# A minibinder interface on a CENP-V/GFA domain protein

A loop phenylalanine, flanked by alanine and proline, marks the binding site on the target, a CENP-V/GFA domain-containing protein from Alphaproteobacteria. The starting binder is a 63-residue minibinder. All structures and effects on binding described here are computed, not measured.

Target sequence: MINVGGEMSLRAQCACRSVSIELARDPVRCFVCHCDYCQRLTGSFGSAVAIFREQDVLAMSGDGIEFEPNMPKWPGLNKYVCPKCYSNVHWVNPKAFPGMRLVSLGCLDDPSAFKLARTVQNQYRPTWCPQLDATEAFEAYPE

Starting binder: GAKEVYKRLAEQIENGEEPTVSKEELAAFKKVFPDLPDDPEEFDVLDMVMRYALKKGAYLYNN

Structure prediction before any mutation:
Amino acid sequence: MINVGGEMSLRAQCACRSVSIELARDPVRCFVCHCDYCQRLTGSFGSAVAIFREQDVLAMSGDGIEFEPNMPKWPGLNKYVCPKCYSNVHWVNPKAFPGMRLVSLGCLDDPSAFKLARTVQNQYRPTWCPQLDATEAFEAYPE
Amino acid sequence: GAKEVYKRLAEQIENGEEPTVSKEELAAFKKVFPDLPDDPEEFDVLDMVMRYALKKGAYLYNN
């Protein structure tokens, strides 16, 4: 959380802090996906995501690079990464989440302030990863 | 149906508007999520949209 013109806002940064995004208000929701793709994408138990409305993006700073990953099922998916440390800081997915800016939860300055609404694809969750504390948990997707 | 209501709500979100539903539109969503309340003012419409977005994403991505 940072002070911008006397108003409090949120910030996410890459690991080396050269790329950042500033947000006007709390995320709409946070969730975790444990699927195979998300595990490979992060090199971890899955992808932890904070979802913001695009209109709440105040600024993007630094020399981030933008690219469309090789994911033909997700036309228009566009990622913003740091070219110096390779953190995947934020992205858009207009097919799945129109009008939203998605942010890696671990890039937020204080991700502990936000609770998980949902975990999905728990059928793929690694055995070493306990069930995360979320309002809802799904073996696959919400029904 | 719920797909058409979702598209309309997505347009409101993309236009920077506050998404709202009528009782009739909520009834369409209740076919997908039966536990939703009958009164649109008793729940968070944005949360419902995000829950449906996750469900919709499952059809497009199967790990």

The phenylalanine is target Phe97, initially covered by Met50, Ala53 and Leu54 of the binder's third helix. On the same helix, Asp44 and Asp47 pair with target Arg29, while the binder's first helix rests on target Pro98. Each variant is built on and compared with the baseline, the best design up to that point.

## The arginine-rich face

For Leu46→Tyr, the predicted outcome is a loss of affinity. Binder Leu46 lies against target Val28 near the start of the third helix. The variant has no reliable pose, so the contacts cannot explain the loss, and leucine stays.

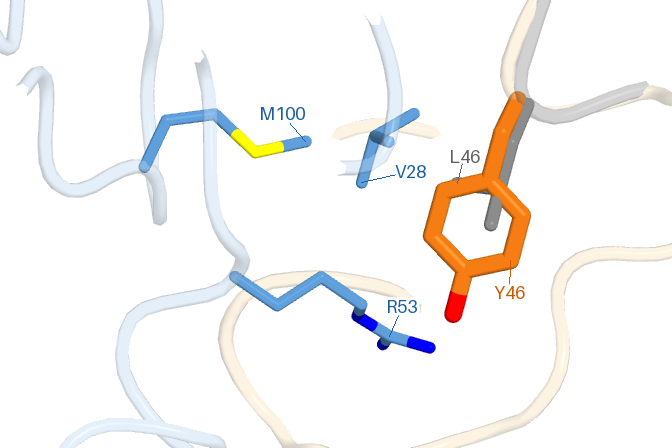
Leu46→Tyr overlaid on the baseline pose near target Val28, Arg53 and Met100, with the old side chain gray, the new one orange and target residues blue. Dashes in these pictures mark polar contacts in a single prediction; the text goes by what most predictions agree on, which may be fewer bonds.

For the binder carrying Phe43→Asp, modelled association is favored over the baseline. Binder Phe43 has no consistent partner, whereas aspartate touches target Val28 and forms a salt bridge with target Arg53. The binder shifts, and its Glu17 and Glu18 release that arginine. An acid plausibly suits this positive surface better than an unpartnered ring, and Asp43 is carried forward.

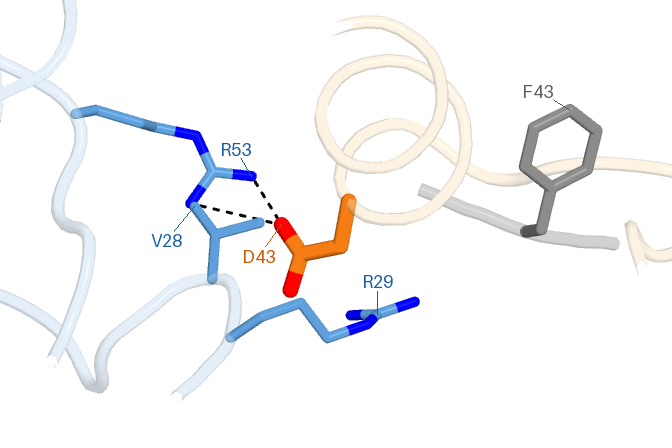
Phe43→Asp near target Val28, Arg29 and Arg53.

Once Asp44→Trp, Arg51→Val and Tyr59→Glu are in the sequence, affinity is expected to be much lower. In the baseline, binder Asp44 pairs with target Arg29, and binder Arg51 pairs with target Glu136 despite lying near the like-charged target Arg118. Binder Tyr59 has no regular contact. Removing the salt bridges may be costly, but no dependable pose emerges and the changes cannot be separated. None is kept.

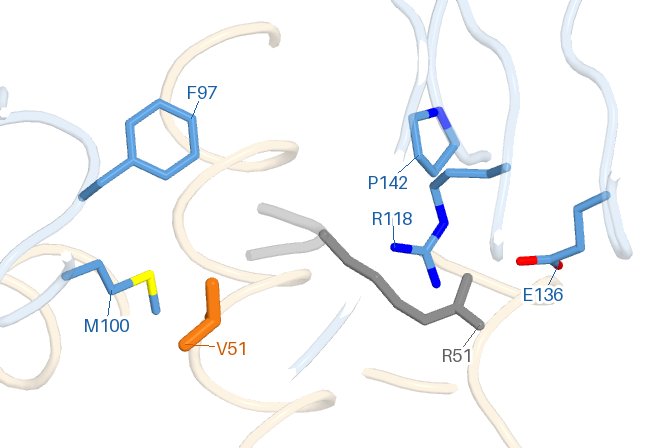
Arg51→Val overlaid on the baseline pose near target Arg118, Glu136 and Pro142.

The predicted effect of Phe33→Tyr on binding is favorable. This binder loop residue exchanges packing on target Pro142 for a hydrogen bond to target Arg118, which the added hydroxyl makes possible. Elsewhere, binder Glu42 gains a salt bridge to target Arg25 and the first helix loses some contacts, so the benefit may not be purely local. Tyr33 joins the baseline.

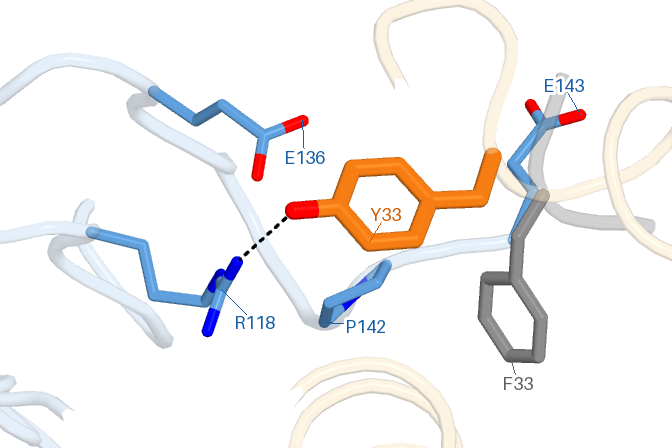
Phe33→Tyr near target Arg118, Glu136, Pro142 and Glu143.

## Along the third helix

A variant combining Leu46→Tyr, Ala58→Gln and Leu60→Ala is modelled to associate more readily than the baseline. Binder Tyr46 covers target Val28, Arg53 and Met100, as leucine does by this stage. Binder Gln58 keeps alanine's contact with target Tyr141, reaches target Cys35 and hydrogen-bonds to target Gln121. Binder position 60 moves from target Lys95 to Lys73 and Trp74, while the bond from binder Tyr33 to target Arg118 disappears.

All three changes are retained, though none can be credited individually. Tyr46 is unfavorable alone in the starting design, so it is either tolerated in this new setting or outweighed by its companions.

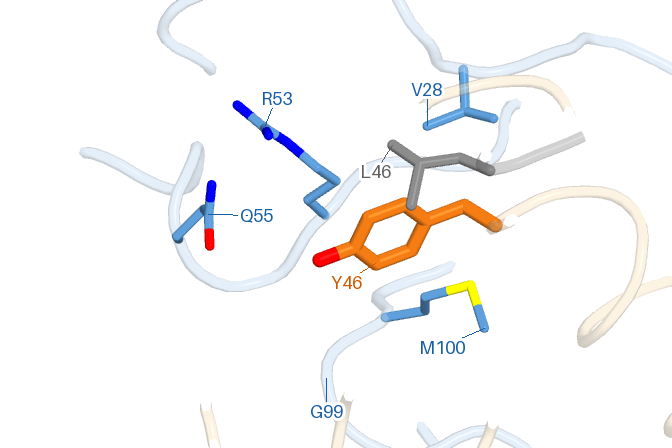
Leu46→Tyr near target Val28, Arg53 and Met100.

Met50→Gln gives a large predicted loss of affinity. Binder Met50 nestles among target Ile51, Phe97, Met100 and Leu102, and with glutamine the binder cannot be placed with confidence. The side chains are similar in length, so the likely cost is burying a polar amide in a hydrophobic pocket. Methionine remains.

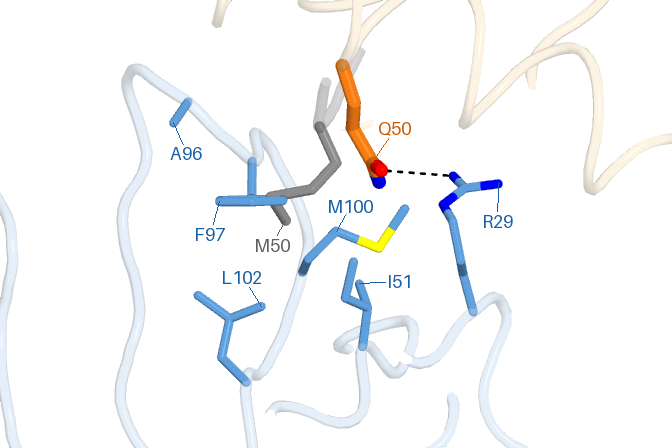
Met50→Gln near target Ile51, Phe97, Met100 and Leu102.

With Tyr61→Trp, computed association is about on par with the baseline. Binder Tyr61, at the far end of the helix, lies against target Tyr37 and Met71 and hydrogen-bonds to target Asp36. Tryptophan preserves the packing without the bond, suggesting that aromatic surface matters more than the hydroxyl. The baseline keeps tyrosine.

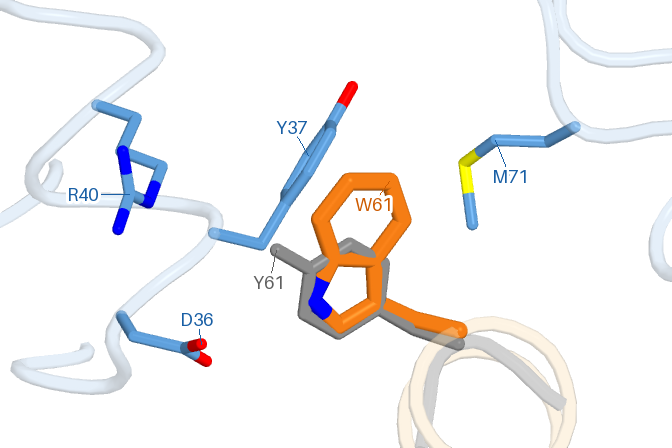
Tyr61→Trp near target Asp36, Tyr37 and Met71.

## The flanking contacts

With Val32→Thr in place, affinity is expected to be far lower. Val32, on the binder's second helix, rests on target Pro142. Threonine instead meets target Glu143 and hydrogen-bonds to its backbone, while binder Tyr33 leaves Pro142 and binder Met50 leaves target Leu102. The new bond apparently fails to repay the lost nonpolar packing, and valine stays.

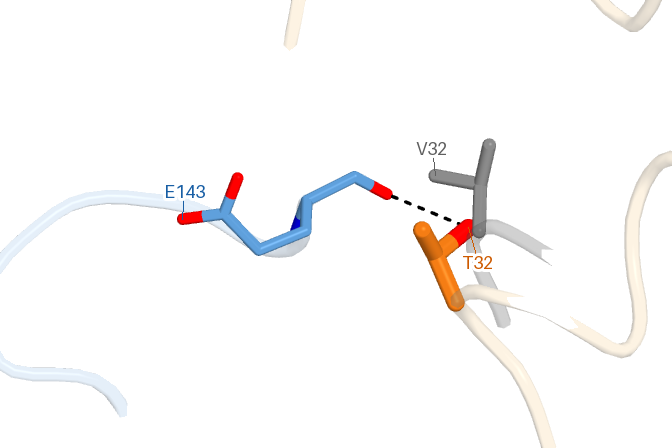
Val32→Thr beside target Glu143.

Together, Glu14→Val, Asp43→Leu and Asn63→Gln have a strongly detrimental predicted effect. In the baseline, binder Glu14 touches target Pro98, binder Asp43 now pairs with target Arg25, and the backbone of binder Asn63 bonds to target Lys73. Leucine cannot form that salt bridge, but the variant has no trustworthy pose and no single cause is isolated. The set is discarded.

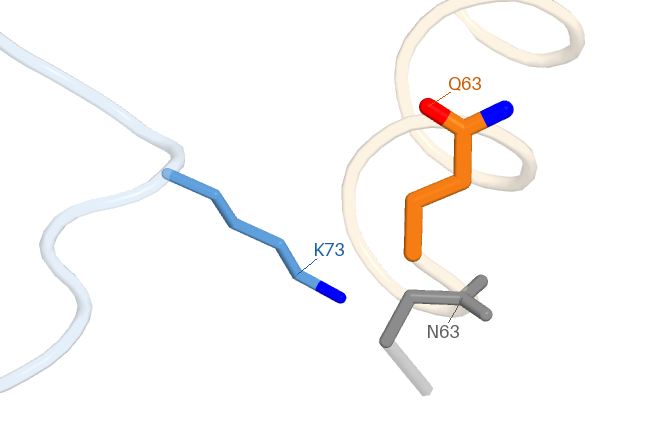
Asn63→Gln beside target Lys73.

The Glu14→Ile variant is modelled to associate much less readily than the baseline. Isoleucine on the binder's first helix still touches target Pro98, so the local contact does not explain the result. The binder shifts, losing the bond from its Tyr6 to the backbone of target Ala96 and the packing of its Val32 and Tyr33 on target Pro142. Glu14 is retained.

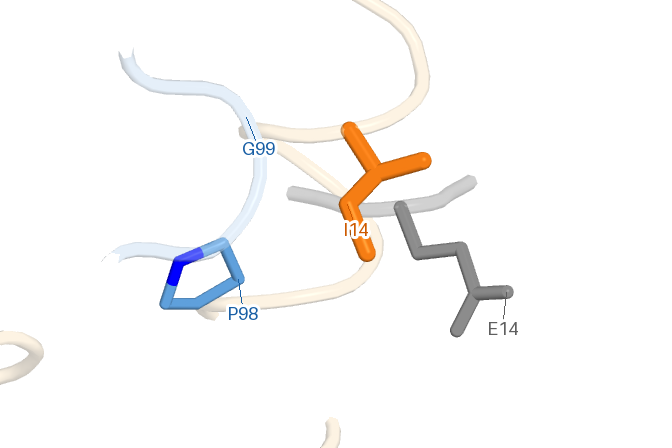
Glu14→Ile near target Pro98 and Gly99.

## The far end of the third helix and its neighbors

For Tyr61→Leu, the prediction is a large loss of affinity. Binder Leu61 gives up target Asp36, Tyr37 and Met71 and settles against target Trp74 in a displaced pose. Since tryptophan is tolerated without the Asp36 bond, the missing aromatic ring is the likelier cause. Tyrosine stays.

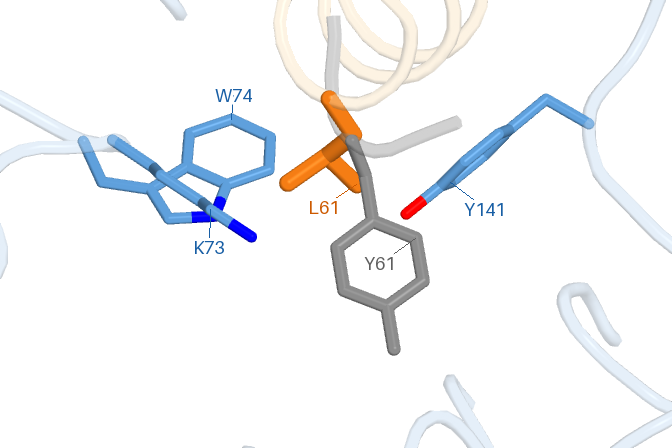
Tyr61→Leu near target Lys73, Trp74 and Tyr141.

For the binder carrying Gln58→Gly, computed association is strongly disfavored. Glycine only grazes target Tyr141, loses glutamine's contacts with target Cys35 and Gln121, and the binder moves. Glycine also tends to weaken helices, so both lost packing and added flexibility may contribute. Gln58 is kept.

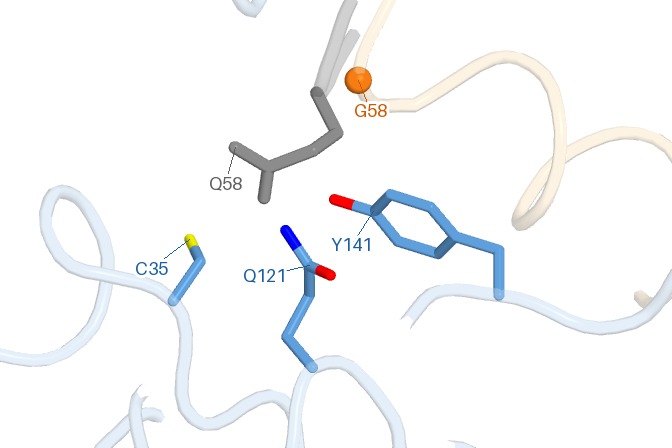
Gln58→Gly near target Cys35, Gln121 and Tyr141.

Once Gln12→Asp, Ala53→Met and Ala60→Phe are introduced, expected affinity is much lower. Binder position 12 has no stable contact either way. Binder Met53 keeps alanine's contact with target Ala96 but loses Phe97, and binder Phe60 merely brushes target Lys73 and Trp74, where alanine fits closely. Crowding is plausible, although its source is unresolved, and the baseline stands.

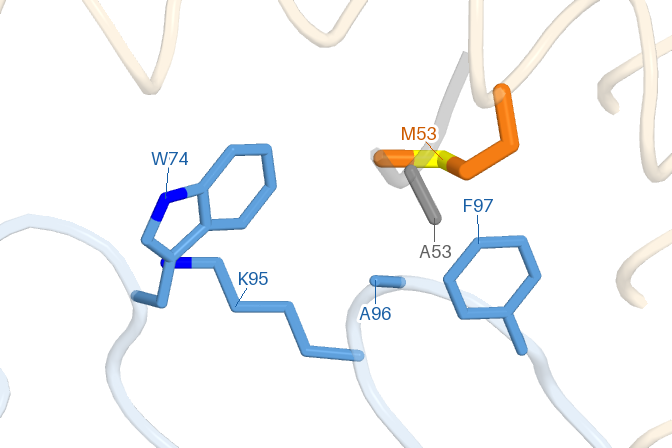
Ala53→Met near target Lys95, Ala96 and Phe97.

The modelled effect of Ala60→Ile is detrimental. Binder Ile60 keeps target Trp74 but loses Lys73, and the pose changes, pulling binder Lys55 off target Tyr141 and Pro142. A branched side chain may hinder the close approach that alanine allows, so alanine remains.

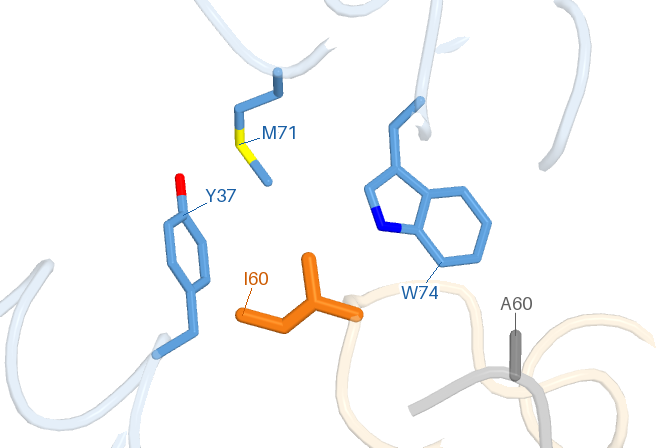
Ala60→Ile near target Tyr37, Met71 and Trp74.

## The target's tail and the central pocket

The Lys55→Gln variant is predicted to associate more readily than the baseline. Binder Lys55 lies along target Tyr141, Pro142 and Glu143, bonding to the backbone of the latter two. Glutamine keeps the Tyr141 and Pro142 interactions and lets go of Glu143. The contacts do not account for the gain, though a neutral amide may be easier to bury than a charge. Gln55 enters the baseline.

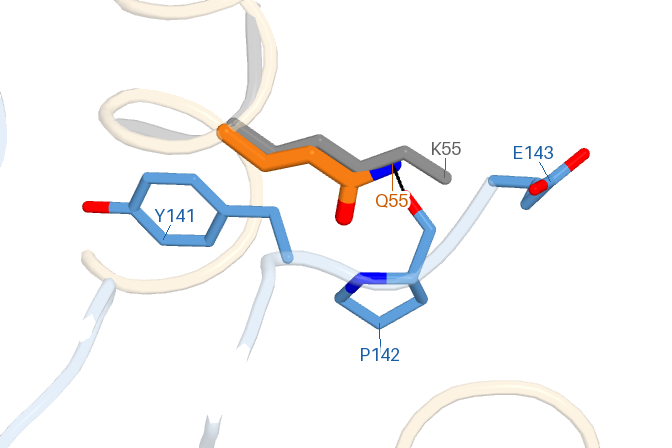
Lys55→Gln near target Tyr141, Pro142 and Glu143.

For Asp35→Ile, Met50→Phe and Ala53→Tyr together, the predicted outcome is a large loss of affinity. Binder loop residue 35 goes from skirting target Glu136 and Phe138 to resting on Thr135 and Glu136. Binder Phe50 adds target Phe31 to methionine's partners, and binder Tyr53 stays on target Ala96 and Phe97. However, the binder shifts, losing its Tyr6 bond and its Val32 and Tyr33 packing on target Pro142. The rings may overfill the center, but no change is tested alone, and none is adopted.

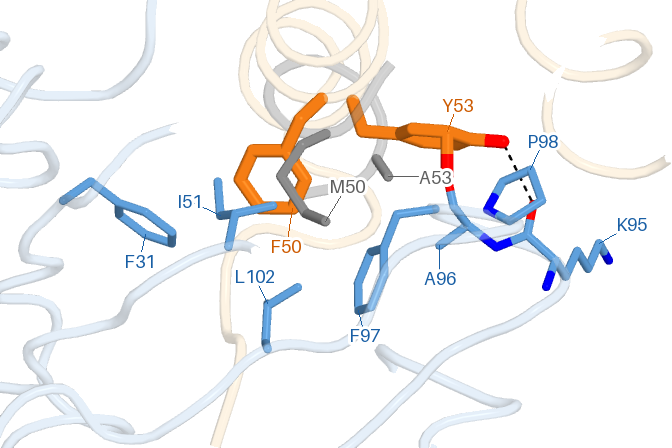
Met50→Phe and Ala53→Tyr near target Phe31, Ile51, Ala96, Phe97 and Leu102.

## The interface as a whole

The best design carries Phe33→Tyr, Phe43→Asp, Leu46→Tyr, Lys55→Gln, Ala58→Gln and Leu60→Ala. It is predicted to bind far better than the starting design, with a confidently modelled interface.

Final binder: GAKEVYKRLAEQIENGEEPTVSKEELAAFKKVYPDLPDDPEEDDVYDMVMRYALQKGQYAYNN

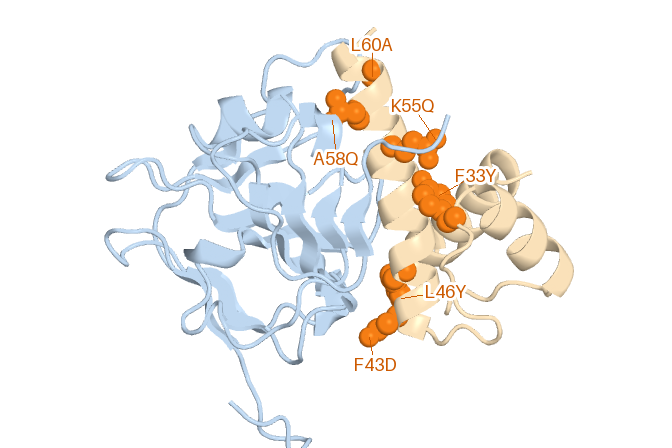
The final complex, with the target pale blue, the binder pale orange and side chains that differ from the start as orange spheres.

The predictions favor a helix with a hydrophobic center: binder Met50 in the pocket of target Ile51, Phe97, Met100 and Leu102, supported by Ala53 and Leu54. At one end, acids at binder positions 42, 43, 44 and 47 complement target Arg53, Arg25, Arg29 and Arg118. At the other, the models prefer glutamines at binder positions 55 and 58 against target Tyr141, a small residue at 60 beside target Lys73 and Trp74, and an aromatic ring at 61 on target Tyr37 and Met71. On the flanks, binder Val32 and Tyr33 cover target Pro142, and the first helix holds the loop around target Pro98.

The predictions disfavor a polar amide at binder position 50, threonine at 32, isoleucine at 14 or 60, glycine at 58 and leucine at 61. Added bulk at 53 and removal of the acids at 43 or 44 are also suspect, although the evidence comes only from combined changes.